# Side-chain swaps in an antibody against a Pcc1-like subunit

The target was the KEOPS complex Pcc1-like subunit from a Thermoprotei archaeon: MHKVELAIEIPERKLLKSLYQSLQAECKAPVDRSGRNIVTVRIVNKNLLISITSKNISNLRAVTNTYLYLIYAALSTLEAVNKY

The starting binder was an antibody Fv: VH: EVKLHQSGAELVNPGASVKISCKAPGYTFTSFGLEWVKQRPGHGLEWIGEILPKLGDSNYNEKFKDKATFTADTSSNTAYMQLSSLTSDDSAVYYCAKHQFLYWGQGTTVTVSS VL: DIELTQSPSSMYASLGERVTITCKASQDGNVHLNWFQQKPGKSPKTLIYHESVLLDGVPSRFSGSGSGQDYSLIISSLEFEDMGIYYCLQFGETTQTFGGGTKLELK

In silico complex, binder last:
């Protein structure tokens, strides 16, 4: 089993919870249900914690990149909304 | 396989405090999340809370926030849980766990004398 | 906070029997549920992540299913070594909750 853990500090509580909700929806409906990848998301204080477990390194890298992209996309969308 | 080593059994008086240790390999200790779990006979498993050893943040189950205090020492790769104001209800086996309960310590039995 | 209710609290089963243990959440928290086994005198051991994902080294006779509020652990053909207590666990946003446990004994 190979594992990556990401911690993203987000001081603004509303943004932190919004990002959690966005990523949790993805965790509940993964494309691959074969058990090759396990992703969990939770909050500890100001940190969004993302744990990714996979049976091989190639899958681990791919899923990690997907979640980093989802984080970036979600943050970009939320910041655009907050401009107005 | 990650091995978590906990401190030995404790026999303590009511009203006292006890400090339980959990040592992990250094490459694992600073990863996120070290969990503490209580098990009393007939009461199953209860999540006490967690500490993030690298960041220092802790998250407590509300039931235990006035009972348990977590600390971590990254230089020794050891986490600690202190239980205060001990009563007979605190007599239990206490476990540490890591990586979302993938790895468990061997347990520490705490017995509060009557 | 989400509560997990396991059923039954204890049961007797025969070797080779199909065993089903259930875990019911008090609400759909949109979170994942895991299953653990604890043999007498031992630490708990994770069997299943995320409703249905078997960990390496877990026998294929174990399976999990469910979504929303209703989850099941299934042992397709009970073996002697499967005796013990089984727990479900739900990962919440900030908290984690164990079910009350199901004691499985040989009859």
């Amino acid at each position: 089993m190979h594992k990556v853990e990401l911690a993203i500090e987000i001081p603004e509580r509303k943004l932190l919870k919004s990002l959690y909700q966005s990523l949790q929806a993805e965790c509940k409906a993964p494309v691959d249900r074969s058990g090759r990848n396990i992703v969990t998301v939770r909050i500890v204080n100001k940190n969004l914690l993302i744990s990714i477990t996979s049976k091989n390194i190639s899958n681990l890298r791919a899923v990690t990149n997907t979640y980093l992209y989802l984080i970036y996309a979600a943050l970009s969308t939320l910041e655009a909304v907050n401009k107005y | 396989e990650v091995k978590l080593h906990q401190s030995g059994a404790e026999l303590v008086n009511p009203g006292a405090s006890v400090k339980i240790s959990c040592k992990a390999p250094g490459y694992t200790f600073t990863s996120f999340g070290l969990e503490w779990v209580k098990q009393r006979p007939g009461h199953g498993l209860e999540w006490i809370g967690e500490i993030l050893p690298k960041l220092g943040d802790s998250n407590y189950n509300e039931k235990f926030k006035d009972k348990a205090t977590f600390t971590a020492d990254t230089s020794s790769n050891t986490a600690y849980m202190q239980l205060s104001s001990l009563t007979s209800d605190d007599s239990a086996v206490y476990y540490c766990a890591k990586h979302q309960f993938l790895y468990w310590g061997q347990g520490t039995t705490v017995t509060v004398s009557s | 906070d989400i509560e997990l209710t396991q059923s039954p609290s204890s049961m007797y089963a025969s070797l080779g029997e199909r065993v089903t243990i259930t875990c019911k959440a008090s609400q759909d928290g949109n979170v994942h549920l895991n299953w653990f086994q604890q043999k007498p005198g031992k630490s708990p051991k994770t069997l299943i992540y995320h409703e249905s994902v078997l960990l390496d080294g877990v026998p294929s006779r174990f399976s999990g299913s469910g979504s929303g509020q209703d989850y099941s652990l299934i042992i397709s053909s009970l073996e002697f070594e499967d005796m013990g207590i089984y727990y479900c666990l739900q990962f919440g946003e900030t908290t984690q909750t164990f079910g009350g446990g199901t004691k499985l004994e040989l009859k």

The site combined a stretch of β-sheet, carrying target Lys3, Glu5, Arg42, Val44 and Leu49, with a helix carrying target Lys17, Tyr20, Gln24 and Lys28. The heavy chain lay mainly on the sheet, while the light chain spanned sheet and helix. Residues are numbered sequentially along each chain, without an antibody numbering scheme. All structures were modeled, so every effect on binding is a prediction rather than a measurement.

## Mutant 1

Light-chain glutamate 93 was swapped to methionine. The glutamate had formed a salt bridge with target Lys17 and rested against Tyr20 and Ile43. The swap merits a look because it left predicted binding about the same. Methionine touched all three residues and kept the backbone hydrogen bond with target Ile43, so packing may have offset the lost charge pair. The starting design remained the current lead.

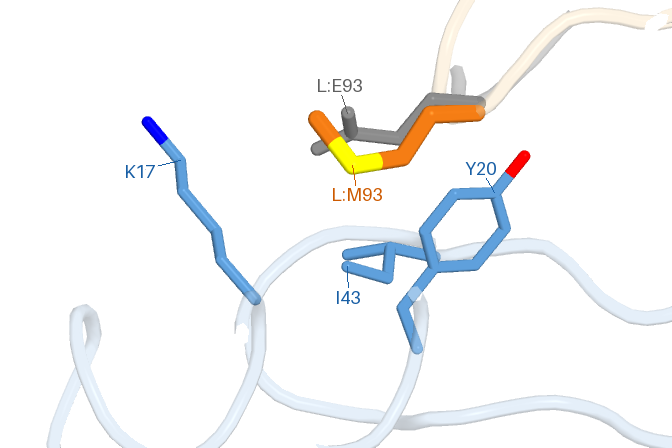
Light-chain glutamate 93 (gray) to methionine (orange), with target Lys17, Tyr20 and Ile43 (blue). In every panel, a dashed line is a polar contact in that particular model; the text counts only contacts that most of the models share.

## Mutant 2

Light-chain glutamate 93 to methionine was now paired with heavy-chain phenylalanine 32 to leucine. The phenylalanine had lain across target Glu5, Leu6, Ala7 and Leu49. Compared with the current lead, the pair was predicted to enhance affinity, and both swaps were kept. Because methionine alone had been neutral, leucine probably made the difference, at least in this pairing. It retained only the contacts with target Glu5, leaving the gain unexplained.

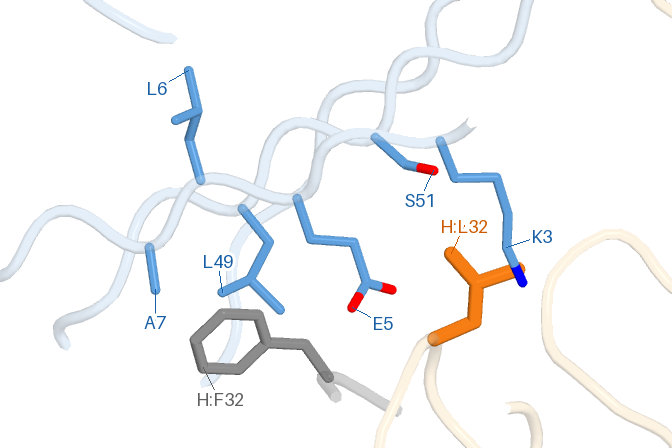
Heavy-chain phenylalanine 32 to leucine, with target Glu5, Leu6, Ala7 and Leu49.

## Mutant 3

The heavy chain received glycine 33 to leucine and aspartate 57 to alanine. The glycine had grazed target Arg42, and the aspartate had hydrogen-bonded to target Asn45. Under these swaps, modeled binding was essentially unaffected, and neither was kept. Leucine reached target Arg42 and Leu49 while alanine gave up the hydrogen bond, so gains and losses may have canceled.

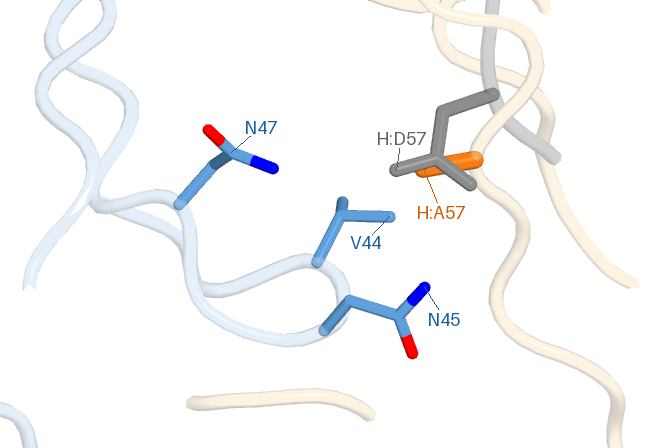
Heavy-chain aspartate 57 to alanine, with target Val44, Asn45 and Asn47.

## Mutant 4

Heavy-chain aspartate 57 to asparagine accompanied light-chain threonine 94 to alanine. The old residues had contacted target Asn45 and Ile43, respectively. The pair is instructive because it severely impaired predicted binding. It was discarded. The antibody could not be placed reliably on the target, and neither swap could be blamed alone.

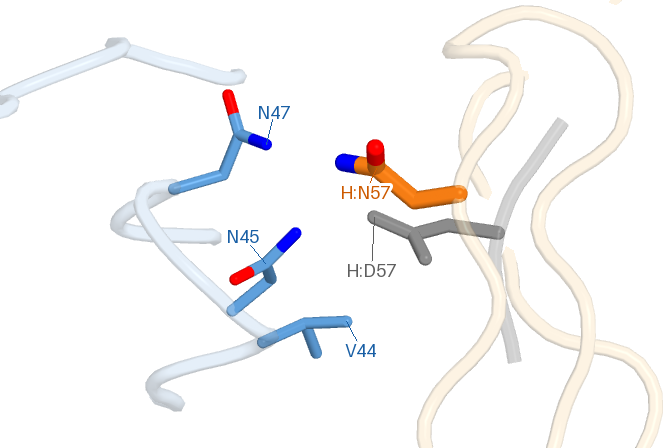
Heavy-chain aspartate 57 to asparagine, with target Val44, Asn45 and Asn47.

## Mutant 5

The light chain received histidine 32 to asparagine, phenylalanine 91 to arginine and glutamine 96 to serine. The histidine had leaned on target Cys27 and Lys28 and the phenylalanine on target Thr40, while the glutamine had no steady partner. Relative to the current lead, the trio was predicted to raise affinity and was carried forward.

Asparagine hydrogen-bonded to target Gln24. Arginine lay against target Arg42 despite their like charges, serine brushed the same residue, and the light-chain Gly92 backbone gained a hydrogen bond to it. A better polar fit may have outweighed the repulsion, though no swap was isolated.

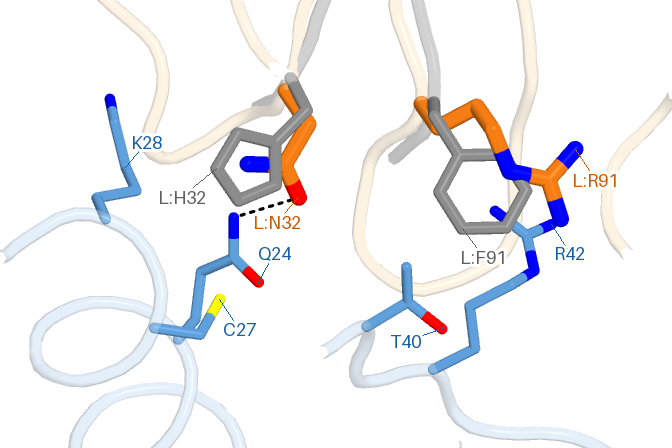
Light-chain histidine 32 to asparagine and phenylalanine 91 to arginine, with target Gln24, Cys27, Lys28, Thr40 and Arg42.

## Mutant 6

The heavy-chain swaps were glutamate 50 to leucine, serine 58 to histidine and histidine 99 to asparagine. In that order, the old residues had formed a salt bridge with target Arg42, skimmed Val44 and hydrogen-bonded to Lys3. With these swaps, predicted binding was worse, and they were dropped. Leucine met target Arg42 and Val44, while asparagine scarcely reached Lys3. The lost polar contacts probably mattered, even though heavy-chain Glu35 took up a salt bridge with target Arg42.

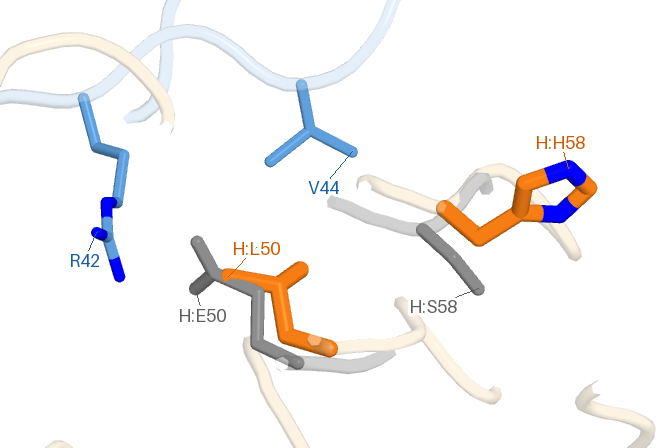
Heavy-chain glutamate 50 to leucine and serine 58 to histidine, with target Arg42 and Val44.

## Mutant 7

The light chain received asparagine 30 to histidine, methionine 93 to phenylalanine and threonine 95 to aspartate. The methionine had nestled among target Lys17, Tyr20 and Ile43, and the other two had bonded through their backbones to target Gln24 and Arg42, respectively. The set deserves attention because it greatly weakened computed binding. It was rejected, and no dependable model of the complex emerged to show why it fared so poorly.

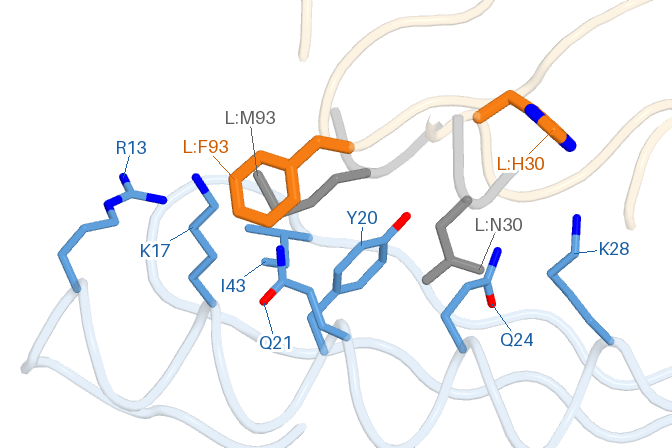
Light-chain methionine 93 to phenylalanine and asparagine 30 to histidine, with target Lys17, Tyr20, Gln24 and Ile43.

## Mutant 8

Light-chain methionine 93, lying against target Lys17, Tyr20 and Ile43, was swapped to tryptophan alone. Compared with the current lead, this was predicted to reduce affinity sharply, so methionine stayed. The binding orientation became uncertain. A bulky, rigid ring probably fitted poorly where flexible glutamate and methionine had been tolerated, which might also apply to the phenylalanine in mutant 7.

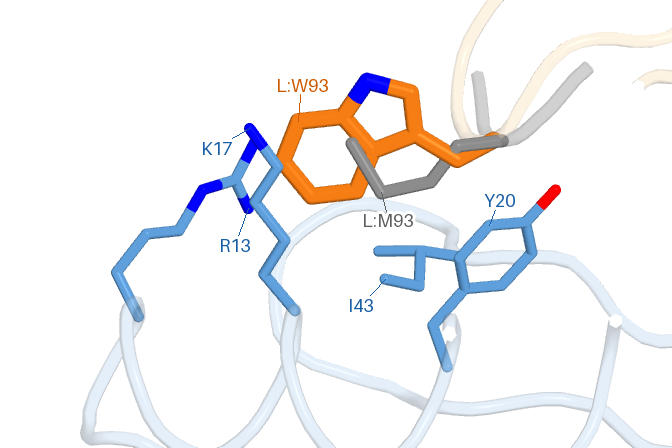
Light-chain methionine 93 to tryptophan, with target Arg13, Lys17, Tyr20 and Ile43.

## Mutant 9

The light-chain swaps were leucine 55 to arginine and arginine 91 to lysine. The leucine had just reached target Ile38, and the original arginine had pressed against target Arg42. Under this pair, modeled binding was worse, and the current lead stood. Light-chain Arg55 found no steady partner. Lysine stayed near target Arg42 without packing against it, perhaps retaining the repulsion while losing the contact that arginine's flat end can offer.

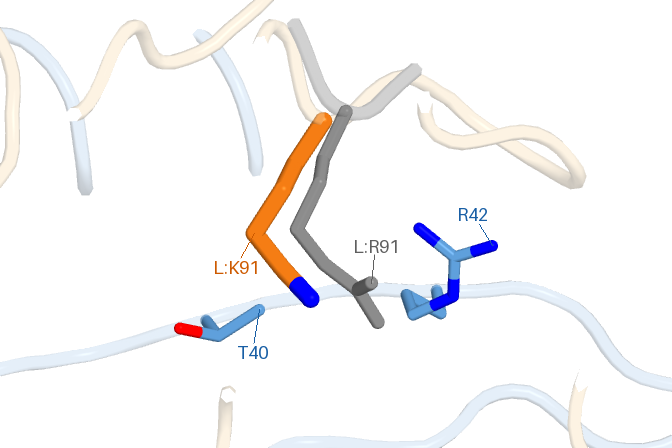
Light-chain arginine 91 to lysine, with target Thr40 and Arg42.

## Mutant 10

Heavy-chain leucine 52 to phenylalanine came with light-chain serine 96 to lysine. The leucine had covered target Val44 and Leu49, and the serine had grazed target Arg42. The pair is worth examining because it badly impaired predicted binding. Neither swap was kept. Another positive charge near target Arg42 was a plausible cause, but there was no trustworthy structure or single swap to confirm it.

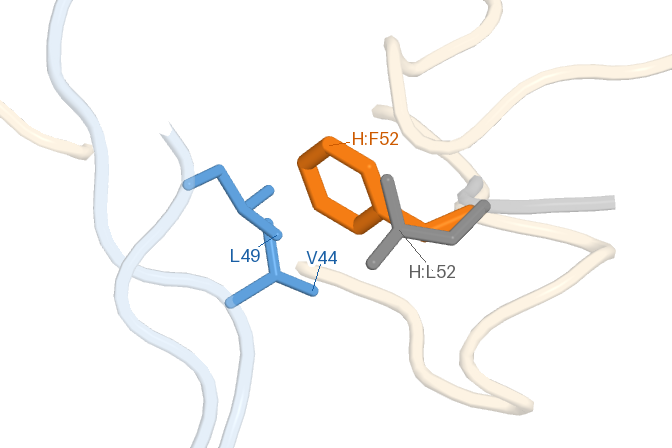
Heavy-chain leucine 52 to phenylalanine, overlaid on the earlier design's pose, with target Val44 and Leu49.

## Mutant 11

Heavy-chain glutamine 100 to lysine joined light-chain asparagine 32 to glutamate. The glutamine had rested on target Thr40, and the asparagine had hydrogen-bonded to target Gln24. Against the current lead, the swaps were predicted to roughly preserve affinity and were not adopted. Lysine kept the packing, while glutamate lost the hydrogen bond. A new bond from light-chain Ser96 to target Arg42 may have compensated.

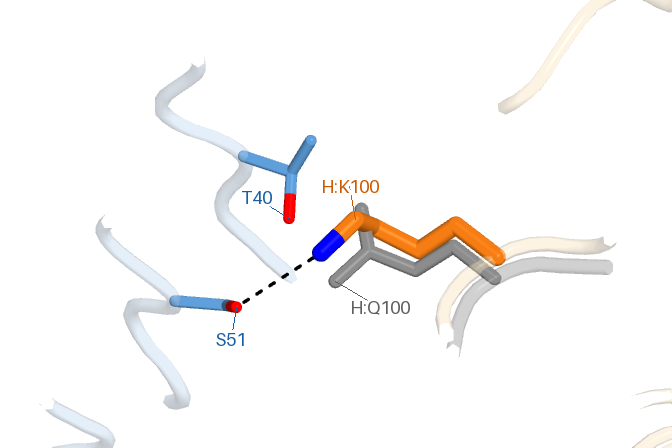
Heavy-chain glutamine 100 to lysine, with target Thr40 and Ser51.

## Mutant 12

The heavy chain received leucine 55 to glutamine and glutamine 100 to arginine. The old residues had brushed target Asn47 and rested on target Thr40, respectively. Under these swaps, computed binding was far worse, and both were discarded. No reliable arrangement of the complex was found, so the cause remained open.

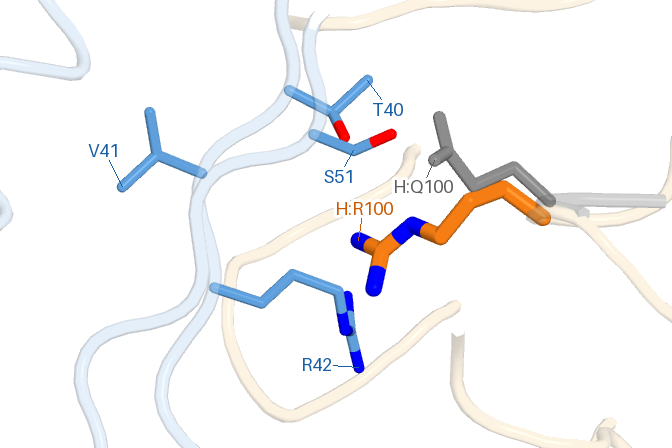
Heavy-chain glutamine 100 to arginine, overlaid on the earlier design's pose, with target Thr40, Val41, Arg42 and Ser51.

## Mutant 13

Heavy-chain leucine 52 to arginine was combined with light-chain tyrosine 49 to glutamine and threonine 95 to alanine. The leucine had touched target Val44 and Leu49, the tyrosine target Ile38, and the threonine's backbone target Arg42. The combination merits a look because it greatly impaired predicted binding. It was dropped. The antibody sat differently, with arginine hydrogen-bonded to target Tyr69 and neither new light-chain residue in steady contact. Placing polar groups on two hydrophobic patches may have disfavored the original fit.

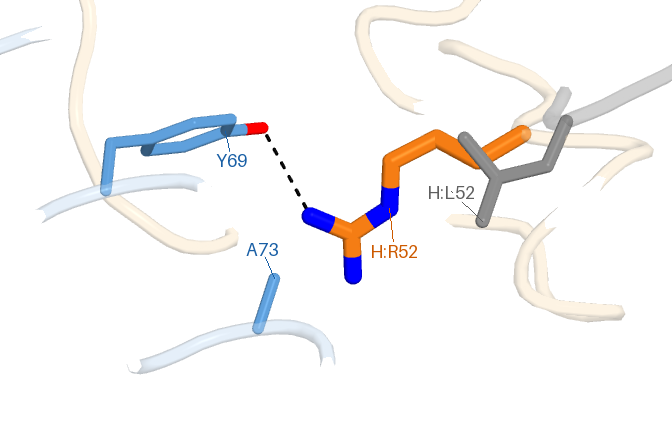
Heavy-chain leucine 52 to arginine, with the old binder overlaid on the new pose beside target Tyr69 and Ala73.

## Mutant 14

Heavy-chain leucine 55 to lysine was paired with light-chain tyrosine 49 to methionine. The leucine had skimmed target Asn47, and the tyrosine had leaned on target Ile38. Relative to the current lead, the pair was expected to leave affinity about level and was not kept. Methionine maintained the packing, and lysine gained a salt bridge to target Glu9 and a hydrogen bond to Asn47. Heavy-chain His99, however, lost its hydrogen bond to target Lys3, possibly offsetting those gains.

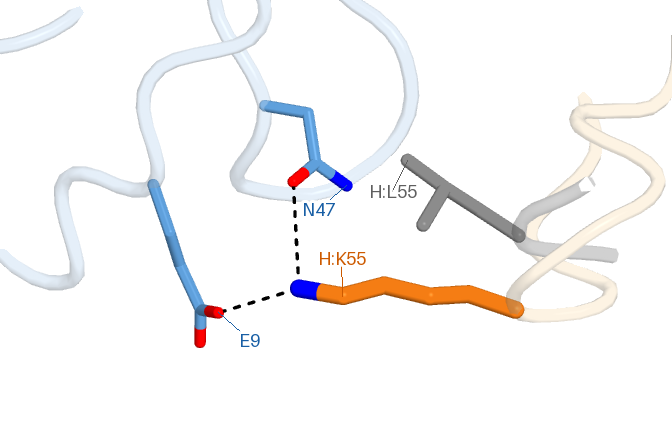
Heavy-chain leucine 55 to lysine, with target Glu9 and Asn47.

## Mutant 15

Heavy-chain histidine 99, which had touched and hydrogen-bonded to target Lys3, was swapped to aspartate. Under this swap, predicted binding was better, and the mutant became the current lead. Aspartate formed a salt bridge with target Lys3, and light-chain Ser96 gained a hydrogen bond to target Arg42. The charge pair apparently outweighed repulsion from nearby target Glu5. Consistent with this, the neutral asparagine of mutant 6 had hardly engaged the lysine.

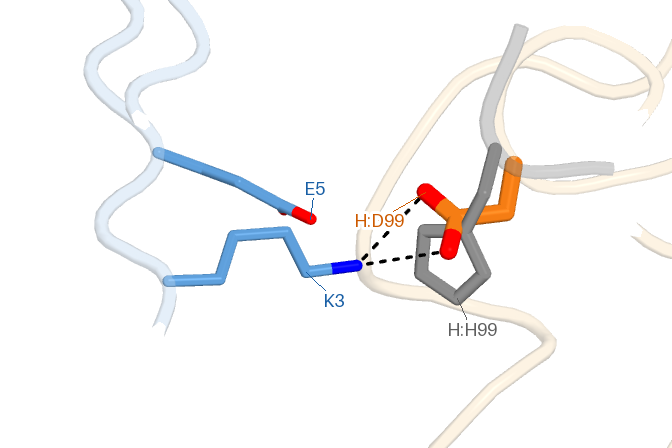
Heavy-chain histidine 99 to aspartate, with target Lys3 and Glu5.

## Mutant 16

Heavy-chain leucine 52 to tyrosine came with light-chain tyrosine 49 to phenylalanine. The leucine had covered target Val44 and Leu49, and the old tyrosine target Ile38. The pair deserves attention because it improved modeled binding, and both swaps were kept. Each ring retained its predecessor's partners, while heavy-chain Leu55 reached target Leu49 and light-chain Asn30 hydrogen-bonded to target Gln21. The interface may have settled more snugly, though neither swap could be credited alone. Tolerance of a ring at heavy-chain position 52 also cast more suspicion on the lysine in mutant 10.

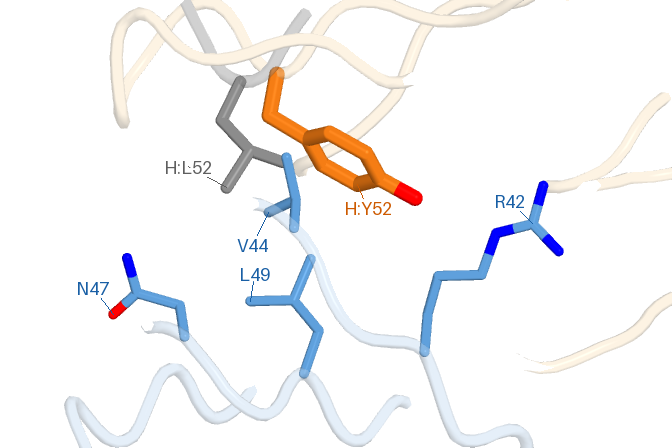
Heavy-chain leucine 52 to tyrosine, with target Arg42, Val44, Asn47 and Leu49.

## Mutant 17

Heavy-chain asparagine 59 to methionine joined light-chain asparagine 32 to tyrosine and glycine 92 to glutamine. The first had hydrogen-bonded to the target Ile43 backbone, the second to target Gln24, and the glycine's backbone to target Tyr20 and Arg42. Compared with the current lead, the trio was predicted to reduce affinity and was rejected. Methionine lay on target Arg42 and Val44, and tyrosine engaged Cys27 and Lys28. These contacts apparently did not repay the hydrogen bonds lost at target Tyr20, Gln21, Gln24 and Ile43.

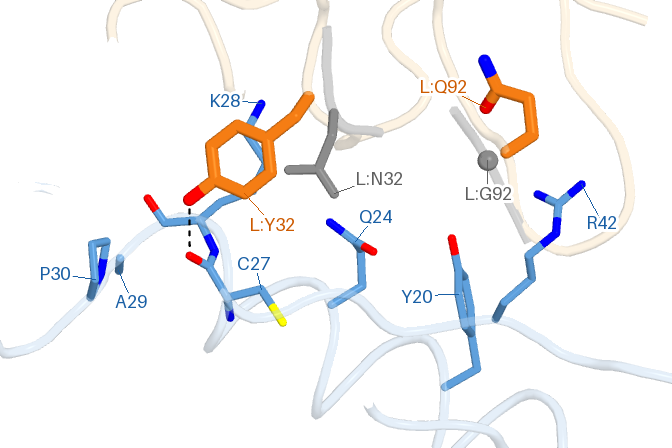
Light-chain asparagine 32 to tyrosine and glycine 92 to glutamine, with target Tyr20, Gln24, Cys27, Lys28 and Arg42.

## What the predictions favored

Mutant 16 was the best design, with a confidently modeled interface and far better predicted binding than the start. It had acquired heavy-chain Leu32, Tyr52 and Asp99, and light-chain Asn32, Phe49, Arg91, Met93 and Ser96.

Its sequence was: VH: EVKLHQSGAELVNPGASVKISCKAPGYTFTSLGLEWVKQRPGHGLEWIGEIYPKLGDSNYNEKFKDKATFTADTSSNTAYMQLSSLTSDDSAVYYCAKDQFLYWGQGTTVTVSS VL: DIELTQSPSSMYASLGERVTITCKASQDGNVNLNWFQQKPGKSPKTLIFHESVLLDGVPSRFSGSGSGQDYSLIISSLEFEDMGIYYCLQRGMTTSTFGGGTKLELK

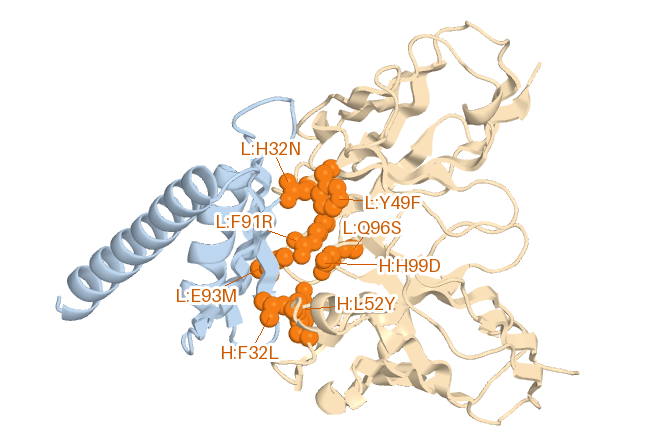
The final complex, with the target pale blue, the binder pale orange and side chains that differ from the start as orange spheres.

On the heavy chain, the predictions favored acidic residues at positions 99 and 50, facing target Lys3 and Arg42, with the clearer evidence at 99. They preferred leucine to phenylalanine at heavy-chain position 32. Hydrophobic or aromatic side chains suited heavy-chain position 52, over target Val44 and Leu49, and light-chain position 49, over target Ile38.

Elsewhere on the light chain, they favored asparagines at 30 and 32 for hydrogen bonds to the target helix, and a flexible side chain at 93. Around target Arg42, they favored light-chain Arg91, a small Ser96 and backbone hydrogen bonds from Gly92 and Thr95.

The clearest thing to avoid was a bulky ring at light-chain position 93. Less certainly, because the swaps came in groups, the predictions also disfavored lysine near target Arg42, polar replacements such as arginine or glutamine over the hydrophobic patches, and trading established hydrogen bonds for bulk.